# Antibody variants against an Actinomycetes thioesterase

Target thioesterase: MLEPFRVTIDIRTDDLDLNGHVRGPAYLAYADHARWECVWAAGVDPLALKAGNLGPVNLETTIRFRRELRARARIDVLTRFVWEPGKVSRVDQEFVAPDGAVVAEVESVSGLLDLESRRLVPEPGRYWRKYASRPEVLGLP

Starting antibody Fv: VH: QVQLVQSGAEVKKPGASVKVSCKAFGYDFTIFNIHWVRQAPGQGLEWVGWINANNGNTNYAQKFQGRVTMTRDTSISTAYMELSRLRSDDTAVYYCAREGKRVDFFAIWGQGTMVTVSS VL: DIQMTQSPSSVSASVGDRVTIACRASESIYKSLNWYQQRPGKAPQLLIYAASNLQSGVPSRFSGSGSGTDFTLTINSLQPEDFATYYCQQVLFNPITFGGGTKLEIK

Modelled complex:
């Protein structure tokens, strides 16, 4: 019963098409921004990860569009990290209108790279917990 | 237990500035955006803008752009709204409100701060 | 900006009556509409969010309906404590805008 981390998105005018709707590539940028805000809110210092020879990597991304976003619309990106056994984790993101309707979904598969060995670490959530001052933000006990 | 507590009433002259504070209790201040809404005497509600408590990003209603500055201090869980070049029609009760997590609604409001602008 | 038009601006009713308040948006806001109650001298209190969802702790005599541009707040079996001003609010588009309010007087 983990609550997703919420980021409110400022839609830029150069992210709009001629009809005033958000272009497809911009959704990836908003999703990436929201994941980064979530990591930062969890208290993870990227320099500490690098000093520990750890690098997050994104392996796969799927986007589903349900409703177009219009100019001046307020939108939130909800981010939830999903920790499963093995070397990868998922990041599930929903773009949510103010009434709670899901207007887009982004599913990402990611791993944590050991920069010295160049291998994905097993059970990446254990490493993320060590670096997070607020691990509950990442859905970690 | 969750509450927002605002600073006390202010009396200002035209042309001055006012800074209203809004201190959060009972929740993690950095998780939720804080909105500011004002209400002139006998009038309705008017949205001023919001601030992201975590990163400080803001969005202001156009009529206040250039006169309002919203800030926060996460170490004391406090949001601020400063309105400059005050006019008599800025006389109002100013509220801070916290939005919801999944759906945008204002379930938690401060008690309001009366700002009076008179010569 | 999205204009929110509330009607009526005031209404007098008796305890036990059913009261309906209308709110119209100048363009579609889907279900991104909230209702607030404000008692004299107090901050607004959330009643209904996302057009039809009752906020926790709000009596079941309150209900909301509508989507798109036309919305209603209904109070069944009016009680003396329901004397207040009621506001609708759209939250889909910046700037966030409120209706002009409906003052409910109990007779």

The site consists mostly of loops and strands. Target Arg67, Arg70, Arg72 and Arg74 form a positive stretch facing VL, while target Pro98 and Asp99 meet both chains. VH also reaches target Arg6, Thr8, Arg74 and Arg134.

Binder residues are marked VH or VL, and numbering is sequential along each chain. All structures and binding outcomes here are computed rather than measured. Each variant is built from and compared with the working design, the best so far.

## Variant 1

Would you expect tyrosine in place of VL Ala50, with glutamine in place of VL Leu92, to loosen the binder's hold?

Prediction: Yes, it loosens. VL Ala50 rests against target Asp99, while VL Leu92 touches target Pro98 and forms a backbone hydrogen bond with Arg74. The variant has no reliable pose. Crowding by tyrosine or loss of nonpolar contact could be responsible, and neither replacement is kept.

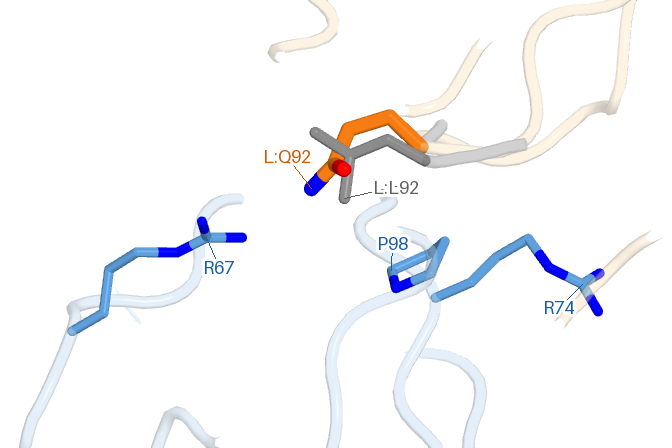
Glutamine (orange) in place of VL Leu92 (gray), with target Arg67, Arg74 and Pro98 (blue). In every panel, a dashed line is a polar contact in that particular model; the text goes by what most predictions agree on, which may be fewer bonds.

## Variant 2

Does histidine in place of VL Lys31 weaken or strengthen binding?

Prediction: It weakens binding sharply. VL Lys31 lies against target Asp99 and hydrogen-bonds to it through the backbone. The variant cannot be placed with confidence, but a shorter, mostly neutral histidine probably suits that acidic neighbor less well. Lysine stays.

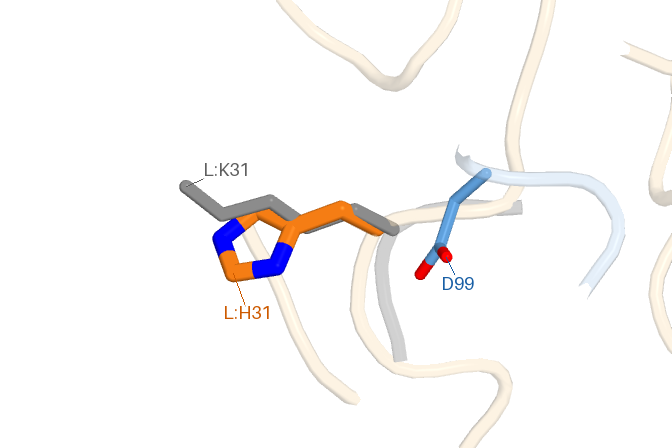
Histidine in place of VL Lys31, overlaid on the earlier pose beside target Asp99.

## Variant 3

Would you expect tyrosines in place of VL Phe93 and VL Asn94 to help the binder engage?

Prediction: Yes, they should help. VL Tyr94 keeps asparagine's hydrogen bonds to target Arg72 and Arg74 and adds packing against Asp10 and Arg72. VL Tyr93 still touches target Arg70 and Ala73 but leaves Arg72, and some VH contacts with target Glu3 and Arg6 disappear. The added ring may explain the gain, though the replacements are not tested separately. Both carry forward.

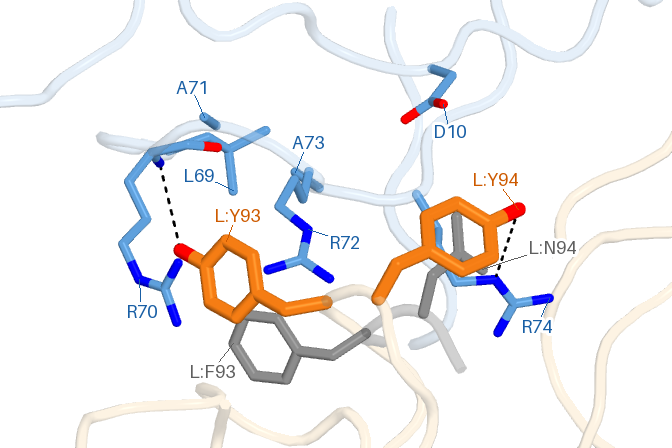
Tyrosines in place of VL Phe93 and VL Asn94, near target Asp10, Arg70, Arg72, Ala73 and Arg74.

## Variant 4

True or false: lysine in place of VH Glu99, with valine in place of VL Tyr94, changes binding very little.

Prediction: False; binding deteriorates greatly. VH Glu99 forms a salt bridge with target Arg74, which VL Tyr94 also contacts. No dependable pose emerges. Lysine may repel the arginine, and valine may cover too little of it. Both are dropped.

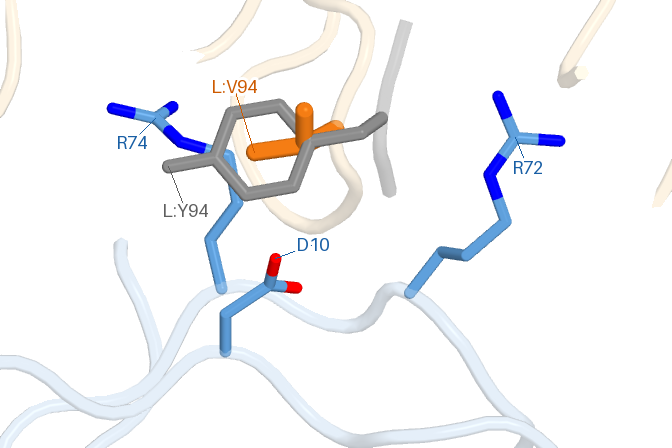
Valine in place of VL Tyr94, overlaid on the earlier pose with target Asp10, Arg72 and Arg74.

## Variant 5

Would you expect asparagine in place of VL Tyr93 to loosen the hold?

Prediction: Yes, it loosens drastically. The ring of VL Tyr93 lies against target Arg70 and Ala73. The variant's pose is uncertain, but small, polar asparagine probably cannot supply the same surface. Tyrosine remains.

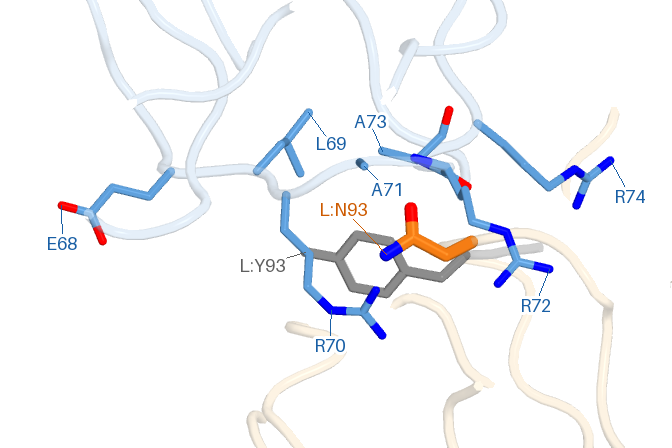
Asparagine in place of VL Tyr93, overlaid on the earlier pose along target Glu68 to Arg74.

## Variant 6

Does phenylalanine in place of VL Ile96 weaken or strengthen binding?

Prediction: It strengthens binding greatly. Both side chains touch target Arg74, but a flat ring may fit arginine's planar, charged end better than a branched chain does. VL Tyr94 also gains contact with target Ala73. VL Phe96 joins the working design.

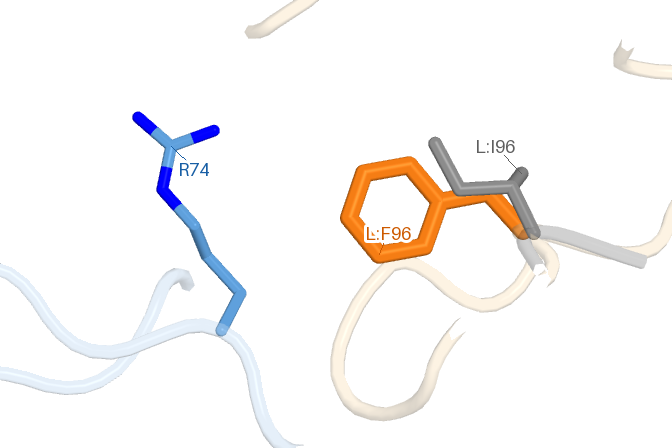
Phenylalanine in place of VL Ile96, beside target Arg74.

## Variant 7

Would you expect leucine in place of VH Asp104, with tryptophan in place of VL Leu92, to help engagement?

Prediction: Yes, it should help. In the working design, VH Asp104 has no consistent partner, whereas VH Leu104 nestles against target Arg74 and Pro98, making a backbone hydrogen bond to the latter. VL Trp92 keeps leucine's contact with target Leu69 and backbone bond to Arg74, and extends to Arg67, Ala73, Ile75, Ala97 and Pro98.

Elsewhere, VH Asn33 gains a hydrogen bond to target Thr8 and VH Arg102 a salt bridge to target Glu94, while VH Val103 and VL Tyr30 lose contacts. Broader packing is a plausible cause, with neither replacement's share known. Both carry forward.

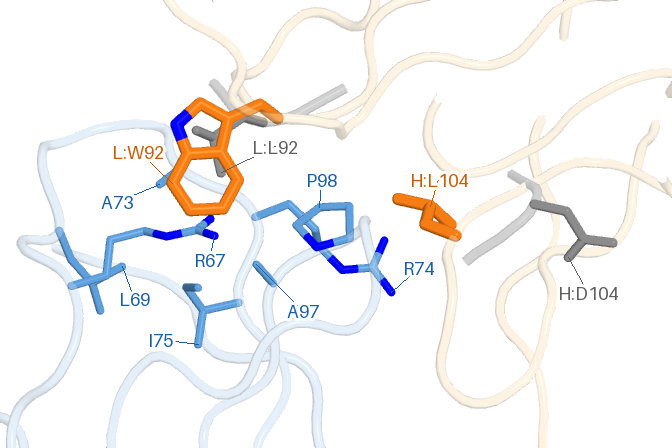
Tryptophan in place of VL Leu92 and leucine in place of VH Asp104, near target Arg67, Leu69, Arg74 and Pro98.

## Variant 8

True or false: threonine in place of VH Leu104, with tryptophan in place of VL Tyr93, changes binding very little.

Prediction: False; binding deteriorates. VH Thr104 retains the contacts with target Pro98 but trades packing against Arg74 for a hydrogen bond. VL Trp93 leaves target Arg70, keeps Ala73 and reaches Asp10, Arg12, Arg72 and Arg74. Other contacts come and go, including a lost bond between VH Asn33 and target Thr8. These mixed changes do not clearly explain the decline, and neither replacement is kept.

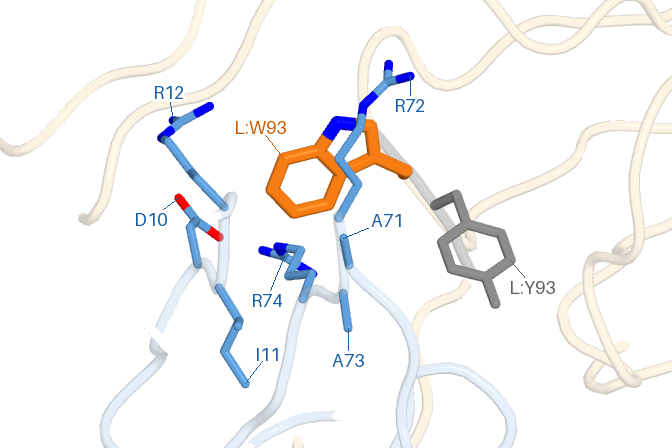
Tryptophan in place of VL Tyr93, near target Asp10, Arg12, Arg72, Ala73 and Arg74.

## Variant 9

Would you expect serine in place of VH Arg102, with aspartate in place of VL Ser32, to loosen the hold?

Prediction: Yes, it loosens severely. VH Arg102 pairs with target Glu94, lies across Leu78 and Val96, and hydrogen-bonds to the target's Gly100 backbone. VL Ser32 bonds to the backbone of target Asp99. With no trustworthy pose, the causes are inferred: serine lacks arginine's reach and charge, and aspartate may repel target Asp99. Both are discarded.

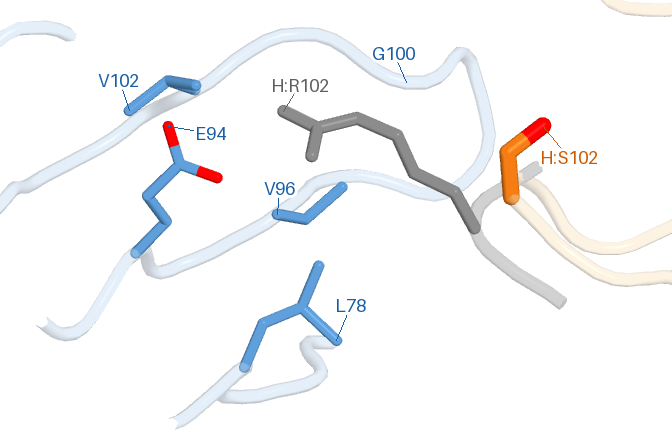
Serine in place of VH Arg102, overlaid on the earlier pose with target Leu78, Glu94, Val96 and Gly100.

## Variant 10

Does glutamate in place of VL Trp92 weaken or strengthen binding?

Prediction: It strengthens binding. VL Glu92 gives up tryptophan's extensive packing, preserves the backbone bond to target Arg74 and forms a salt bridge with target Arg67. Along this positive stretch, a complementary charge appears to be worth more than bulk. Glutamate enters the working design.

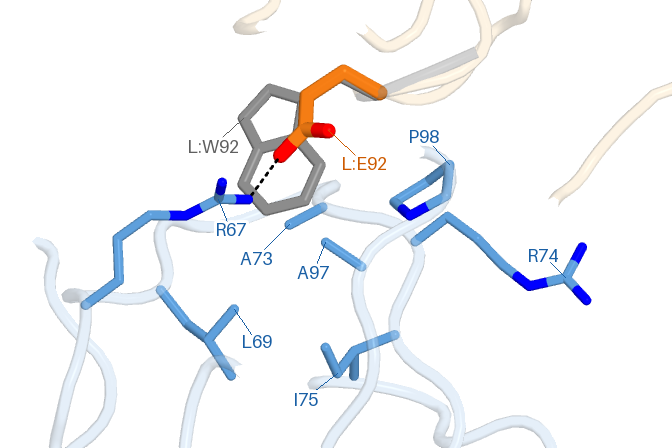
Glutamate in place of VL Trp92, near target Arg67, Leu69, Arg74 and Pro98.

## Variant 11

Would you expect glutamine in place of VH Asp28 to help the binder engage?

Prediction: No, engagement seems unaffected. The salt bridge to target Arg134 disappears, glutamine finds no lasting partner, and VH Arg102 loses touch with target Leu78. The bridge apparently contributes little. Aspartate is retained.

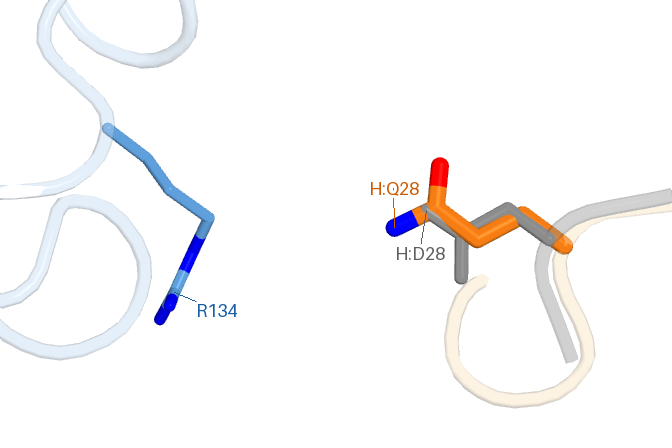
Glutamine in place of VH Asp28, with target Arg134.

## Variant 12

True or false: arginine in place of VL Tyr94 changes binding very little.

Prediction: False; binding deteriorates. VL Arg94 keeps the backbone bond and packing with target Arg72 but loses Ala73 and Arg74. VH contacts also shift, with VH Trp50 moving from target Thr8 to Arg74. Losing the ring and adding positive charge among arginines may both hurt. Tyrosine stays.

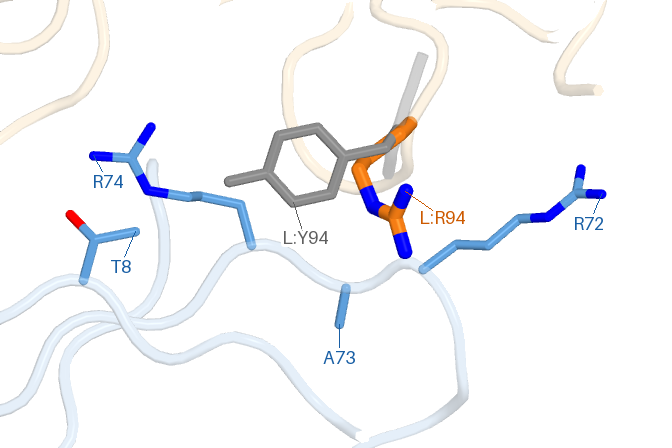
Arginine in place of VL Tyr94, with target Thr8, Arg72, Ala73 and Arg74.

## Variant 13

Would you expect valine in place of VH Ile31 to loosen the hold?

Prediction: No, the hold is essentially unchanged. Either residue only grazes target Arg6, so trimming the side chain probably costs little. The working design keeps isoleucine.

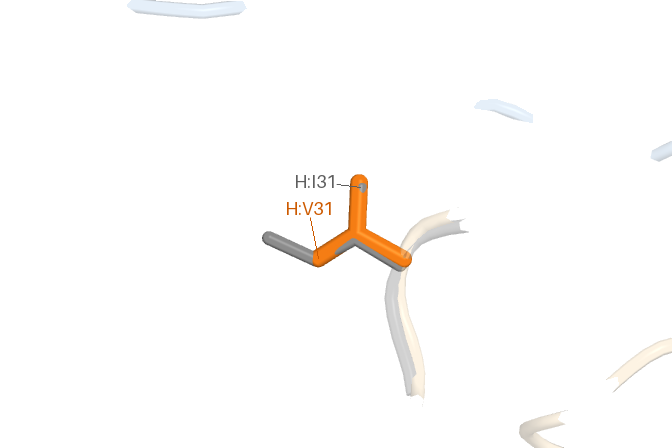
Valine in place of VH Ile31, with no target residue close enough to draw.

## Variant 14

Does serine in place of VH Asn55 weaken or strengthen binding?

Prediction: Neither; it is about steady. VH Asn55 makes only marginal contact with target Glu37 in the working design, and serine makes none consistently. There seems little to lose here, and asparagine remains.

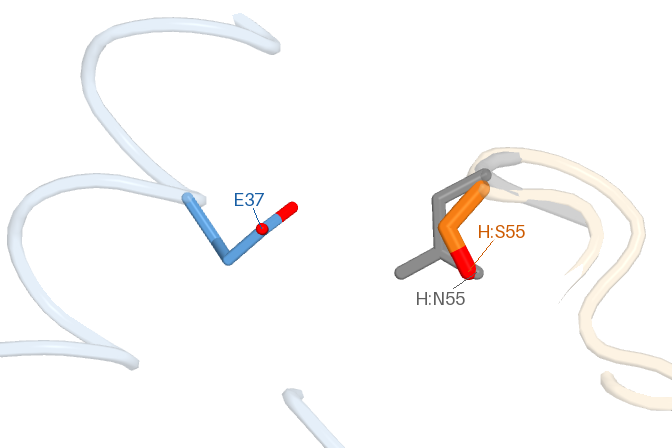
Serine in place of VH Asn55, with target Glu37.

## Variant 15

Would you expect isoleucine in place of VH Val103 to help engagement?

Prediction: No, engagement seems much the same. Both residues rest against target Asp99, so the extra carbon finds no new partner. VH contacts with target Arg134 and Leu78 lapse without evident cost. Valine is kept.

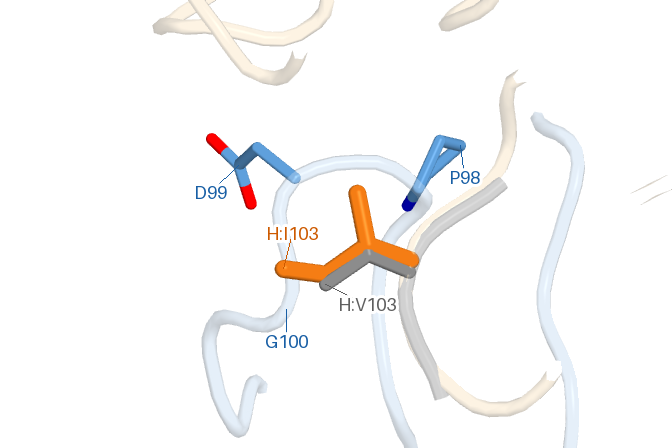
Isoleucine in place of VH Val103, with target Pro98, Asp99 and Gly100.

## What this target wants

The best design overall is variant 10: VH: QVQLVQSGAEVKKPGASVKVSCKAFGYDFTIFNIHWVRQAPGQGLEWVGWINANNGNTNYAQKFQGRVTMTRDTSISTAYMELSRLRSDDTAVYYCAREGKRVLFFAIWGQGTMVTVSS VL: DIQMTQSPSSVSASVGDRVTIACRASESIYKSLNWYQQRPGKAPQLLIYAASNLQSGVPSRFSGSGSGTDFTLTINSLQPEDFATYYCQQVEYYPFTFGGGTKLEIK

It differs from the start by VH Leu104 and VL Glu92, Tyr93, Tyr94 and Phe96. Its interface is modelled with confidence, and its predicted binding is far better.

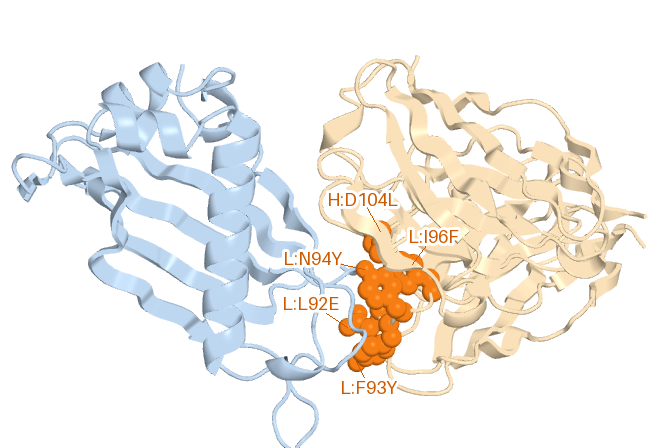
The final complex, with the target pale blue, the binder pale orange and side chains that differ from the start as orange spheres.

The predictions favor aromatic and acidic side chains against the target's arginine-rich loop. Single replacements support phenylalanine at VL 96, glutamate at VL 92, and tyrosines at VL 93 and 94. They also favor lysine at VL 31, beside target Asp99.

Paired replacements give less certain support to glutamate at VH 99, arginine at VH 102, leucine at VH 104, and small, neutral residues at VL 32 and 50. VH 28, 31, 55 and 103 tolerate the modest changes tried.

The predictions argue against stripping rings from VL 93 or 94 and against placing like charges beside target Arg74 or Asp99. They also caution against choosing bulk for its own sake, since a side chain that touches more of the target does not always improve computed binding.